# Editing an antibody Fv against a DUF5069 domain-containing protein

The target is a DUF5069 domain-containing protein, whose residues carry no prefix: MSNEKVLALAPNLTRCAPRSVRSPLGPYGAIAARALDKCRAEIAGCAGPYHYNCPLDRAFFNFTKIDAAEFKTFVATGANDQEVADWAANKSRVRDARLILLWNLRFRFHPINLILEFDDWLHVRRNGRKARDRAERQI

The starting Fv, numbered sequentially along its heavy (H:) and light (L:) chains: VH: EVQLVESGGGLVQPGGSLRLSCAASGYFFRSIGTHWVRQAPGKGLEWVGYNTEFFGDQNYNEKFKGRFTISSDKSKNTAYLQMNSLRAEDTAVYYCSRQKYDKLYAYWGQGTLVTVSS VL: DIQMTQSPSSLSASVGDRVTITCRASQAIVNRLAWYQQKPGKAPKLLIYSASYLETGVPSRFSGSGSGTDFTLTISSLQPEDFATYYCQEEYDGRLTFGQGTKVEIK

The two are predicted to dock like this:
């Protein structure tokens, strides 16, 4: 089935971080790409300390009126980023480009980004180093 | 150092109303949301509800929906729990907890006692 | 609604003992589970989040494991300060459910 496709796309969030809040996914310039990383990692069993459909992700789902469980069901088919972006744009009840732009601007410059980037950096520093050390020993 | 202080507890008659406050002191984090959790004397923890005005997300334990409302005042860094139509079984210590971004709750207050008694 | 069932409801143990507390969810919650410690008259304190990750400042004798429906909190060598009540807690679609608690008492 589609598990192999999702596993290939899923980041290992036990040792790395999801994409930043400012990473784009289709017309969405905030949150959605990060939420997709966490969604894939949750399906693949490698979400680590990150939670899919946390209050930050729900800012995206509430804006678009996309059901988070339905989004996860579609991601589980093994859809790539472009296919997910197209699906989300088609499912979204908000299609006005100006409203999407204003929503993007609200989150691109939000102070939470610095805090999340710092937390992500700490996570990677603690866990990424152990993974690299282990890989180097196998050579 | 972040401290959460609940206030507004006290004695109230059945059918009455009470508003609890949860103020942050020390340095300020932009809270994305506030949970309220209660504990009846000698009992376990019971979730009341959650609200984040910043993200427009809220949810309540169905047991309290319609009677309890969680809100906040952005300018005062304070969250509120409005409790209406109180009953004796609502007697409990009420805690606030502030959610930390992508991760679970990092901050808890010490609680405020609400007693509902004739 | 998700129900969380803890076992045992209480236990007696001595300093140095290995203590295991279990929590079962009525449906799969992936790793969306936290463990809390509560002492009398105090607010709950987060120990473990996402099933197995230690919160900052929590001693390494605490560990969590499990996924799906079955979760375990383990204290490898019980210390005098560990006598308390422990709660598991799930988060699913913004709803929270606590287990009924496990009281760890001195023998």
């Amino acid at each position: 089935m589609s598990n192999e496709k999702v596993l290939a796309l899923a980041p290992n969030l036990t040792r790395c971080a999801p994409r930043s809040v400012r990473s784009p996914l289709g017309p969405y310039g905030a949150i959605a790409a990060r939420a997709l990383d966490k969604c894939r990692a949750e399906i693949a069993g490698c979400a680590g300390p990150y939670h899919y459909n946390c209050p930050l992700d729900r800012a995206f789902f509430n804006f678009t009126k996309i059901d988070a469980a339905e989004f996860k069901t579609f991601v589980a088919t093994g859809a790539n980023d472009q296919e997910v972006a197209d699906w989300a744009a088609n499912k979204s009840r908000v299609r006005d480009a100006r409203l999407i732009l204003l929503w993007n601007l609200r989150f691109r410059f939000h102070p939470i980004n610095l805090i999340l980037e710092f937390d992500d950096w700490l996570h990677v520093r603690r866990n990424g180093r152990k993974a690299r050390d282990r890989a180097e020993r196998q050579i | 150092e972040v401290q959460l202080v609940e206030s507004g507890g006290g004695l109230v008659q059945p059918g009455g109303s009470l508003r609890l406050s949860c103020a942050a002191s020390g340095y300020f984090f932009r809270s994305i949301g506030t949970h309220w959790v209660r504990q009846a004397p000698g009992k376990g923890l019971e979730w009341v509800g959650y609200n984040t005005e910043f993200f427009g997300d809220q949810n309540y334990n169905e047991k309290f929906k319609g009677r309890f409302t969680i809100s906040s005042d952005k300018s005062k860094n304070t969250a509120y729990l409005q409790m209406n139509s109180l009953r004796a079984e609502d007697t409990a210590v009420y805690y606030c907890s502030r959610q930390k971004y992508d991760k679970l709750y990092a901050y808890w207050g010490q609680g405020t006692l609400v007693t509902v008694s004739s | 609604d998700i129900q969380m069932t803890q076992s045992p409801s209480s236990l007696s143990a001595s300093v140095g003992d290995r203590v295991t507390i279990t929590c079962r969810a009525s449906q799969a919650i992936v790793n969306r589970l936290a463990w809390y410690q509560q002492k009398p008259g105090k607010a709950p304190k987060l120990l473990i989040y996402s099933a197995s990750y230690l919160e900052t400042g929590v001693p390494s004798r605490f560990s969590g494991s499990g996924s799906g429906t079955d979760f375990t909190l383990t204290i490898s060598s019980l210390q005098p300060e560990d006598f308390a009540t422990y709660y598991c807690q799930e988060e699913y679609d913004g709803r929270l459910t606590f287990g009924q608690g496990t009281k760890v008492e001195i023998k």

Every structure and outcome here reflects a computed view of the interface, not a laboratory measurement.

## Trial 1: H:Asp102 to Tyr and L:Arg32 to Ser

These edits make the binder's predicted binding inferior to that of the starting design, our reference. H:Asp102 forms salt bridges with Arg34 and Lys38, while L:Arg32 pairs with Glu42, rests against His51 and hydrogen-bonds to the Tyr52 backbone. Neutral replacements give up those charge pairs, a plausible cost, but the edited complex is modelled too uncertainly to read its contacts. Neither edit is kept.

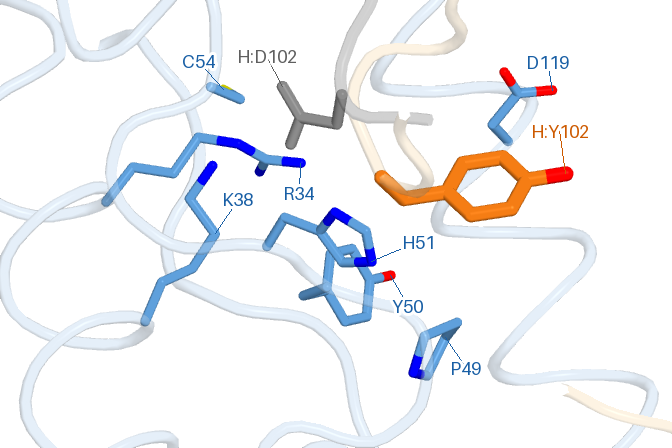
H:Asp102 to Tyr, with the old side chain gray, the new one orange, and target residues including Arg34 and Lys38 blue. The close-ups each come from a single predicted structure, whose polar contacts are dashed; the text counts only contacts that most of the models share.

## Trial 2: L:Arg32 to His and L:Glu91 to Asp

Incorporating this pair is predicted to boost affinity greatly. L:His32 stays against His51 and replaces the Glu42 salt bridge with a hydrogen bond, giving up the bond to Tyr52. L:Asp91 still grazes His51 but no longer reaches Arg58. Shorter side chains may fit better around His51, though neither edit can be credited alone. This design becomes the reference.

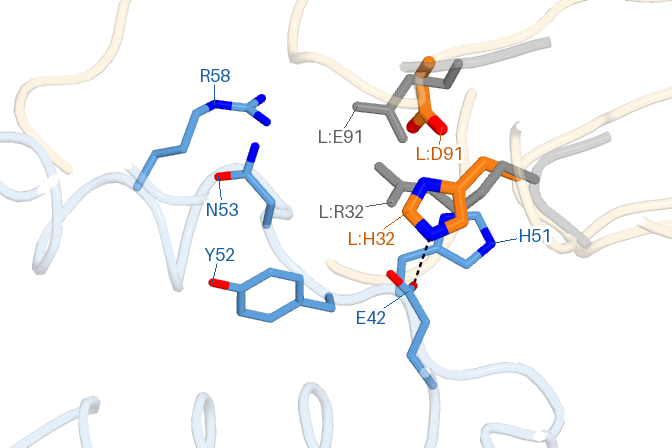
L:Arg32 to His and L:Glu91 to Asp, with target Glu42, His51, Tyr52 and Arg58.

## Trial 3: H:Tyr50 to Met and L:Asn31 to Gly

Against the target, these edits make for a much worse predicted binder. H:Tyr50 hydrogen-bonds to Arg58, and L:Asn31 to the Gly48 backbone; neither replacement holds a lasting contact. The binder also shifts, and H:Asp57 loses its salt bridge to Arg58. Removing polar anchors from both chains probably outweighs the new contacts around His51 and Tyr52. The reference stands.

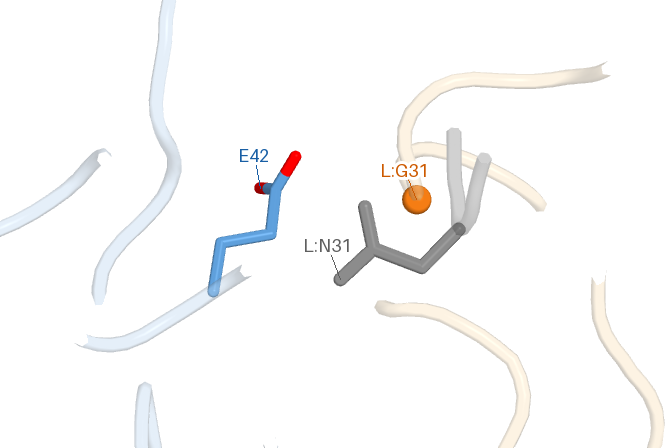
L:Asn31 to Gly near target Glu42, with the old binder overlaid on the new pose.

## Trial 4: H:Ser31 to Phe and L:His32 to Tyr

Modelled binding after these edits is much weaker. H:Phe31 lies against His110 and Pro111, whereas serine touches Ile112. L:Tyr32 keeps histidine's partners and adds a hydrogen bond to the Tyr52 backbone. These contacts do not explain the decline, and both edits are dropped.

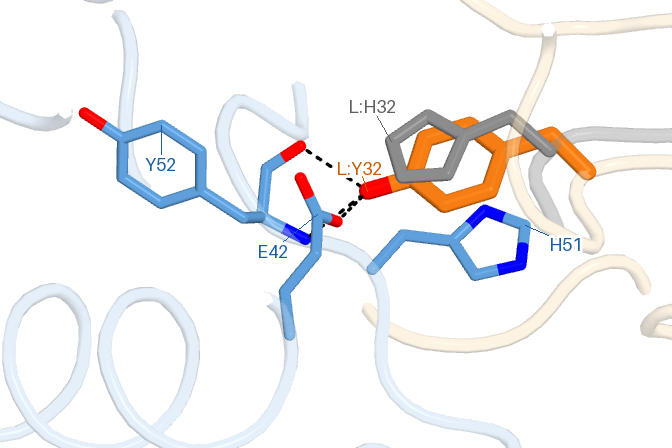
L:His32 to Tyr, with target Glu42, His51 and Tyr52.

## Trial 5: H:Phe54 to Glu and H:Lys103 to Ile

If the binder takes on these edits, its engagement is expected to be enhanced. H:Glu54 preserves its backbone hydrogen bond to Arg106 and its packing against His110, and adds a hydrogen bond to that histidine, which a carboxylate is well suited to make. Neighbouring H:Phe55 now meets His110 too. Neither residue at H:103 makes a persistent contact here, but that edit may still contribute. Both enter the reference.

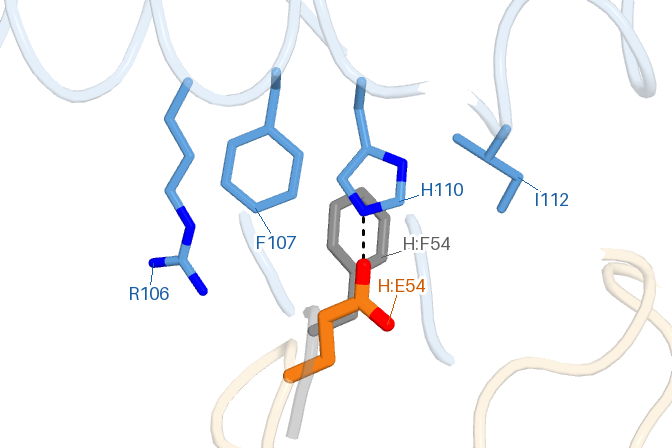
H:Phe54 to Glu, with target Arg106, Phe107 and His110.

## Trial 6: H:Ile32 to Thr and L:His32 to Tyr

In predicted binding, this pair leaves the binder inferior to the reference. The smaller, more polar threonine loses isoleucine's hydrophobic contacts with Pro55 and Ile112. L:Tyr32 again adds the bond to Tyr52, and again appears in a poorer design. That casts suspicion on tyrosine, although the lost packing could also be responsible. Neither edit is retained.

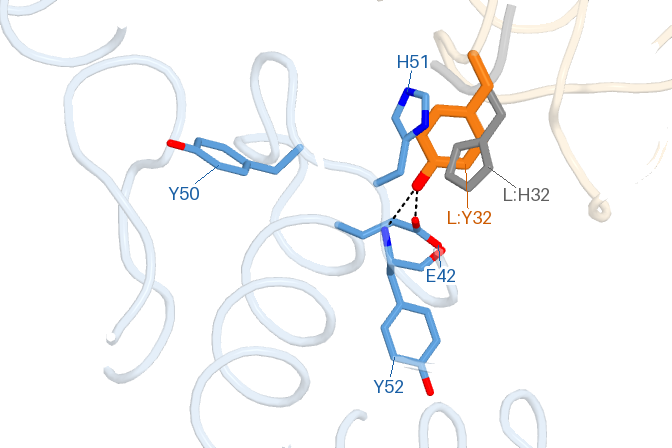
L:His32 to Tyr, with target Glu42, Tyr50, His51 and Tyr52.

## Trial 7: H:Phe55 to Met and L:Tyr53 to Arg

Incorporating these edits is expected to reduce affinity sharply. H:Phe55 sits among Leu56, Ala59, Phe107, His110 and Ile112; methionine loses Ala59 and His110. L:Arg53 still covers Gly48 and Pro49, but L:Asn31 and L:Ser50 lose their hydrogen bonds to that backbone. Flexible chains may be poor substitutes for flat rings at either site. The reference is unchanged.

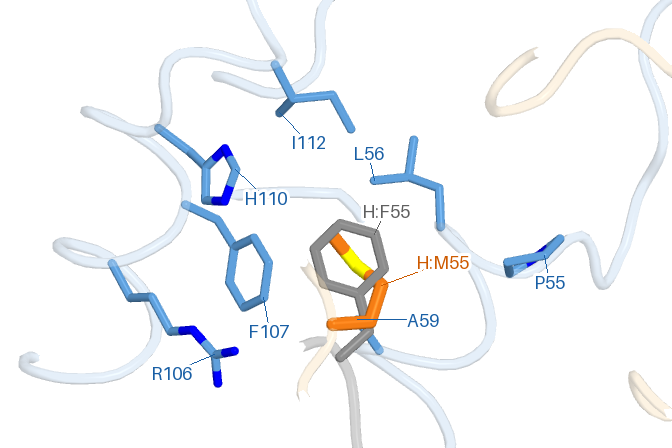
H:Phe55 to Met, with target Leu56, Ala59, Phe107, His110 and Ile112.

## Trial 8: H:Arg30 to Asn and H:Phe55 to Trp

This pair makes for an essentially unchanged binder in the prediction. H:Arg30 only brushes Ile115, so asparagine forfeits little. H:Trp55 loses Leu56 but keeps phenylalanine's other partners, suggesting that this largely hydrophobic patch tolerates a bigger ring. With no clear gain, the reference stays.

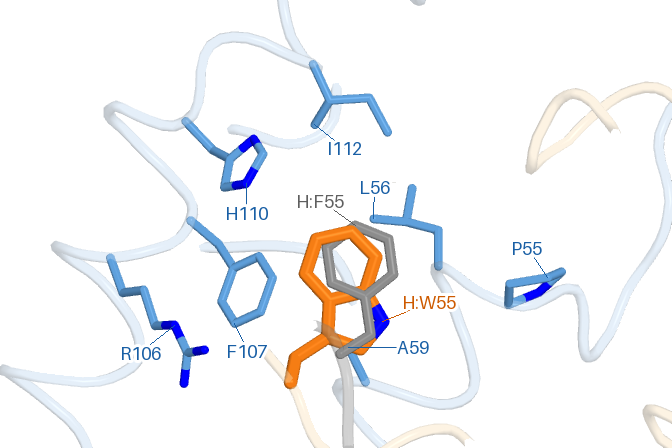
H:Phe55 to Trp, with target Leu56, Ala59, Phe107, His110 and Ile112.

## Trial 9: L:Tyr49 to Trp and L:Tyr53 to His

Computed binding after these edits is far weaker. At framework position L:49, tryptophan spreads from Pro49 onto Gly48, while the smaller L:His53 loses Pro49. The bond from L:Asn31 to Gly48 disappears, as does the packing of L:His32 against His51. Resizing these rings may unsettle their neighbours. Both edits are discarded.

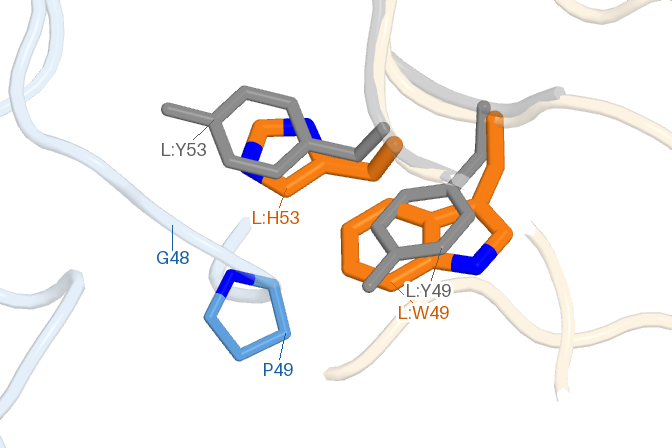
L:Tyr49 to Trp and L:Tyr53 to His at target Gly48 and Pro49, with the old binder overlaid on the new pose.

## Trial 10: H:Ser31 to Tyr

With this edit, engagement with the target is predicted to improve. Serine has no stable contact in the current reference, whereas tyrosine reaches His110 and Pro111, whose rings offer good surfaces for aromatic packing. This probably drives the gain, although other contacts adjust, with H:Phe28 meeting Ile115. H:Tyr31 joins the reference.

Phenylalanine reaches the same residues in trial 4, which hints that L:Tyr32 is the liability there.

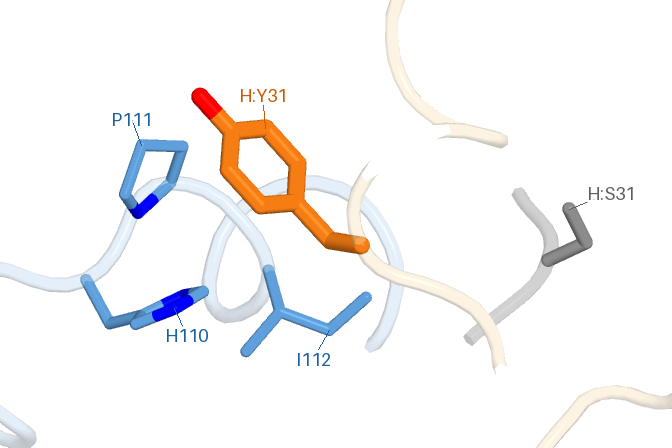
H:Ser31 to Tyr at target His110, Pro111 and Ile112, with the old binder overlaid on the new pose.

## Trial 11: L:Tyr53 to Leu

In modelled binding, this edit makes the binder far inferior to the reference. Leucine touches Gly48 but misses Pro49, and L:Asn31 again loses its hydrogen bond. This single edit isolates the position: hydrophobicity alone seems insufficient. Together with the arginine and histidine variants, it suggests that tyrosine's broad ring helps seat the neighbouring loop. The reference keeps L:Tyr53.

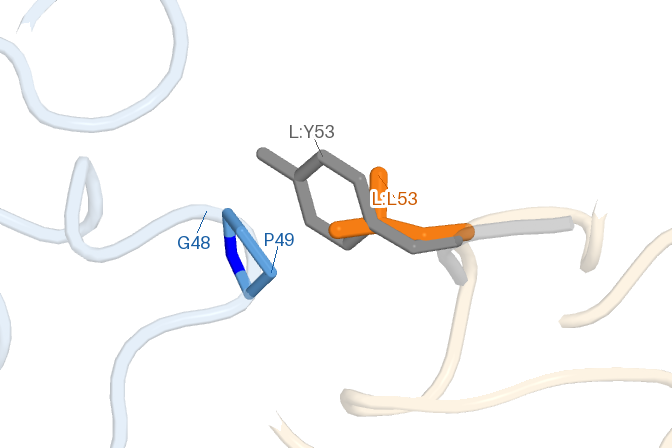
L:Tyr53 to Leu at target Gly48 and Pro49, with the old binder overlaid on the new pose.

## Trial 12: H:Leu104 to Met and H:Tyr105 to Arg

Incorporating both edits is predicted to raise affinity. Leucine only skims His51, while the longer, unbranched methionine settles against His51, Cys54 and Pro55. H:Arg105 gives up tyrosine's marginal contact with Asp119 and finds no regular partner. Methionine's packing is the likeliest explanation, though the edits are not tested separately. Both pass into the reference.

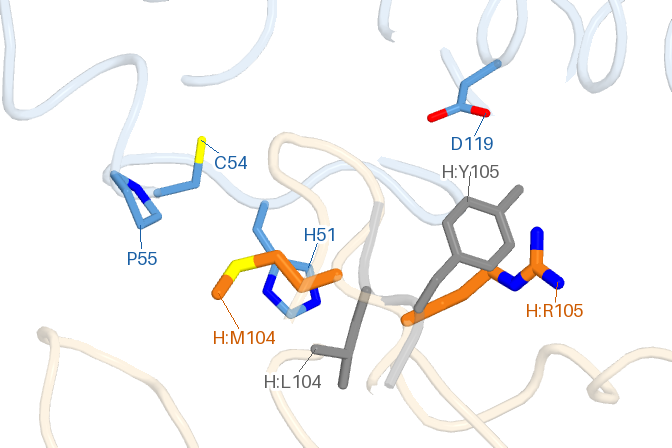
H:Leu104 to Met and H:Tyr105 to Arg, with target His51, Cys54, Pro55 and Asp119.

## Trial 13: H:Phe28 to Asp and H:Ile103 to Val

Against the target, these edits are expected to make for a worse binder. Charged H:Asp28 abandons phenylalanine's contact with nonpolar Ile115. H:Ile103 by now lies against Pro49, Tyr50 and His123, of which the shorter valine retains only Pro49. H:Tyr31 also leaves His110 and Pro111. Lost packing at either site could explain the decline, and the reference holds.

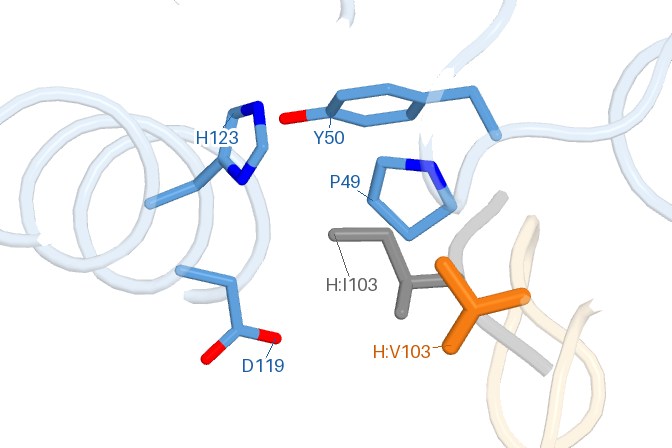
H:Ile103 to Val, with target Pro49, Tyr50 and His123.

## Trial 14: L:Ser50 to Lys

Predicted binding after this edit is much weaker. Serine hydrogen-bonds to both His51 and the Pro49 backbone. Lysine still touches Pro49 but bonds to the Tyr50 backbone instead, and L:Asn31 loses its bond to Gly48. The long side chain apparently disrupts a close-fitting polar network, despite new bonds to His51 from L:His32 and L:Asp91. Serine stays.

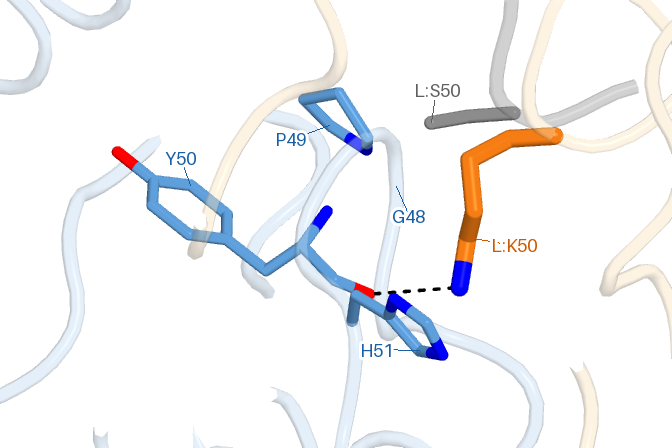
L:Ser50 to Lys, with target Gly48, Pro49, Tyr50 and His51.

## Trial 15: H:Tyr50 to Phe and L:Gly94 to Leu

If the binder takes on this pair, its modelled engagement is roughly preserved. In this reference H:Tyr50 only grazes Pro55 and Arg58, so removing its hydroxyl, and with it the Arg58 contact, may cost little. L:Leu94 adds packing against both residues without a net benefit. The effects may be small or may cancel. Neither edit is adopted.

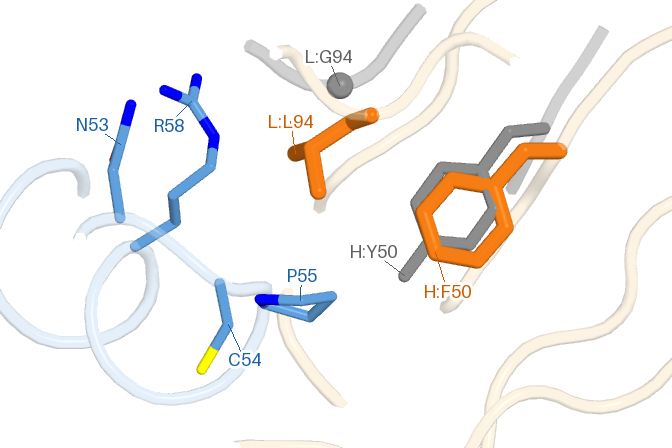
H:Tyr50 to Phe and L:Gly94 to Leu, with target Pro55 and Arg58.

## Trial 16: H:Phe28 to Trp and L:Tyr49 to Ile

In predicted binding, these edits make the binder inferior to the reference. H:Trp28 keeps Ile115 and adds Leu114, while L:Ile49, like the tyrosine it replaces, scarcely reaches Pro49. The contacts offer no clear reason for the loss, and both edits are left out.

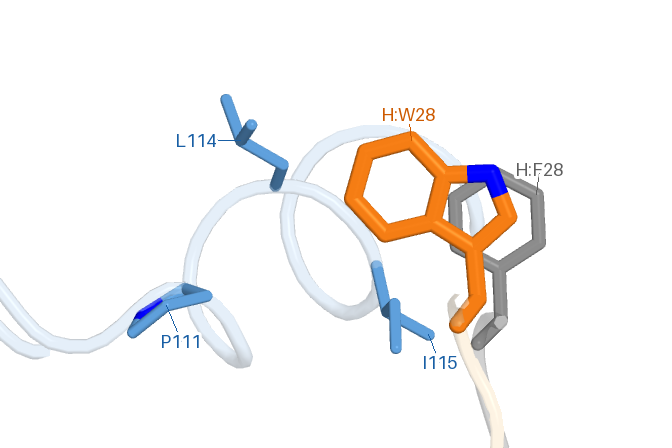
H:Phe28 to Trp, with target Pro111, Leu114 and Ile115.

## The resulting design

The best design is the reference from trial 12, predicted to bind far better than the start. It carries H:Ser31 to Tyr, H:Phe54 to Glu, H:Lys103 to Ile, H:Leu104 to Met, H:Tyr105 to Arg, L:Arg32 to His and L:Glu91 to Asp, and its interface is modelled with confidence.

Its sequence: VH: EVQLVESGGGLVQPGGSLRLSCAASGYFFRYIGTHWVRQAPGKGLEWVGYNTEEFGDQNYNEKFKGRFTISSDKSKNTAYLQMNSLRAEDTAVYYCSRQKYDIMRAYWGQGTLVTVSS VL: DIQMTQSPSSLSASVGDRVTITCRASQAIVNHLAWYQQKPGKAPKLLIYSASYLETGVPSRFSGSGSGTDFTLTISSLQPEDFATYYCQEDYDGRLTFGQGTKVEIK

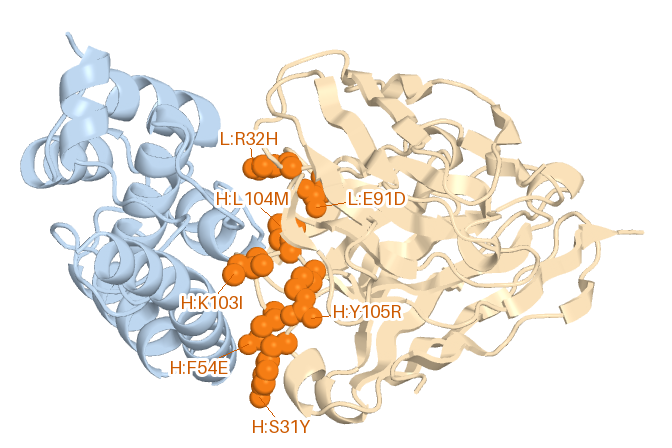
The whole final complex, with the target pale blue, the binder pale orange, and side chains that differ from the start as orange spheres.

## What this target wants from a binder

Along the target's Gly48 to His51 loop, the predictions favor a precise fit: tyrosine at L:53, a small hydrogen-bonding serine at L:50, and asparagine at L:31, whose bond to Gly48 vanishes in most of the large declines. Around Glu42 and His51, they favor L:His32 together with L:Asp91.

On the heavy chain, they favor aromatic rings at H:28 against Ile115, at H:31 against His110 and Pro111, and at H:55 beside Ala59 and Phe107. H:Glu54 supplies a polar partner for His110, while H:Ile103 and H:Met104 provide nonpolar reach, though each arrives in a paired edit. The best model also retains H:Tyr101 against Pro55, Leu56 and Ile112, and has salt bridges from H:Asp102 to Arg34 and Lys38, H:Asp57 to Arg58, and H:Lys100 to Asp119.

The predictions argue most directly against leucine at L:53 and lysine at L:50. Paired edits also caution against tyrosine at L:32, removing charge pairs with nothing in their place, and trimming hydrophobic side chains that touch the target. An added contact is not enough on its own, so check whether the neighbouring contacts survive it.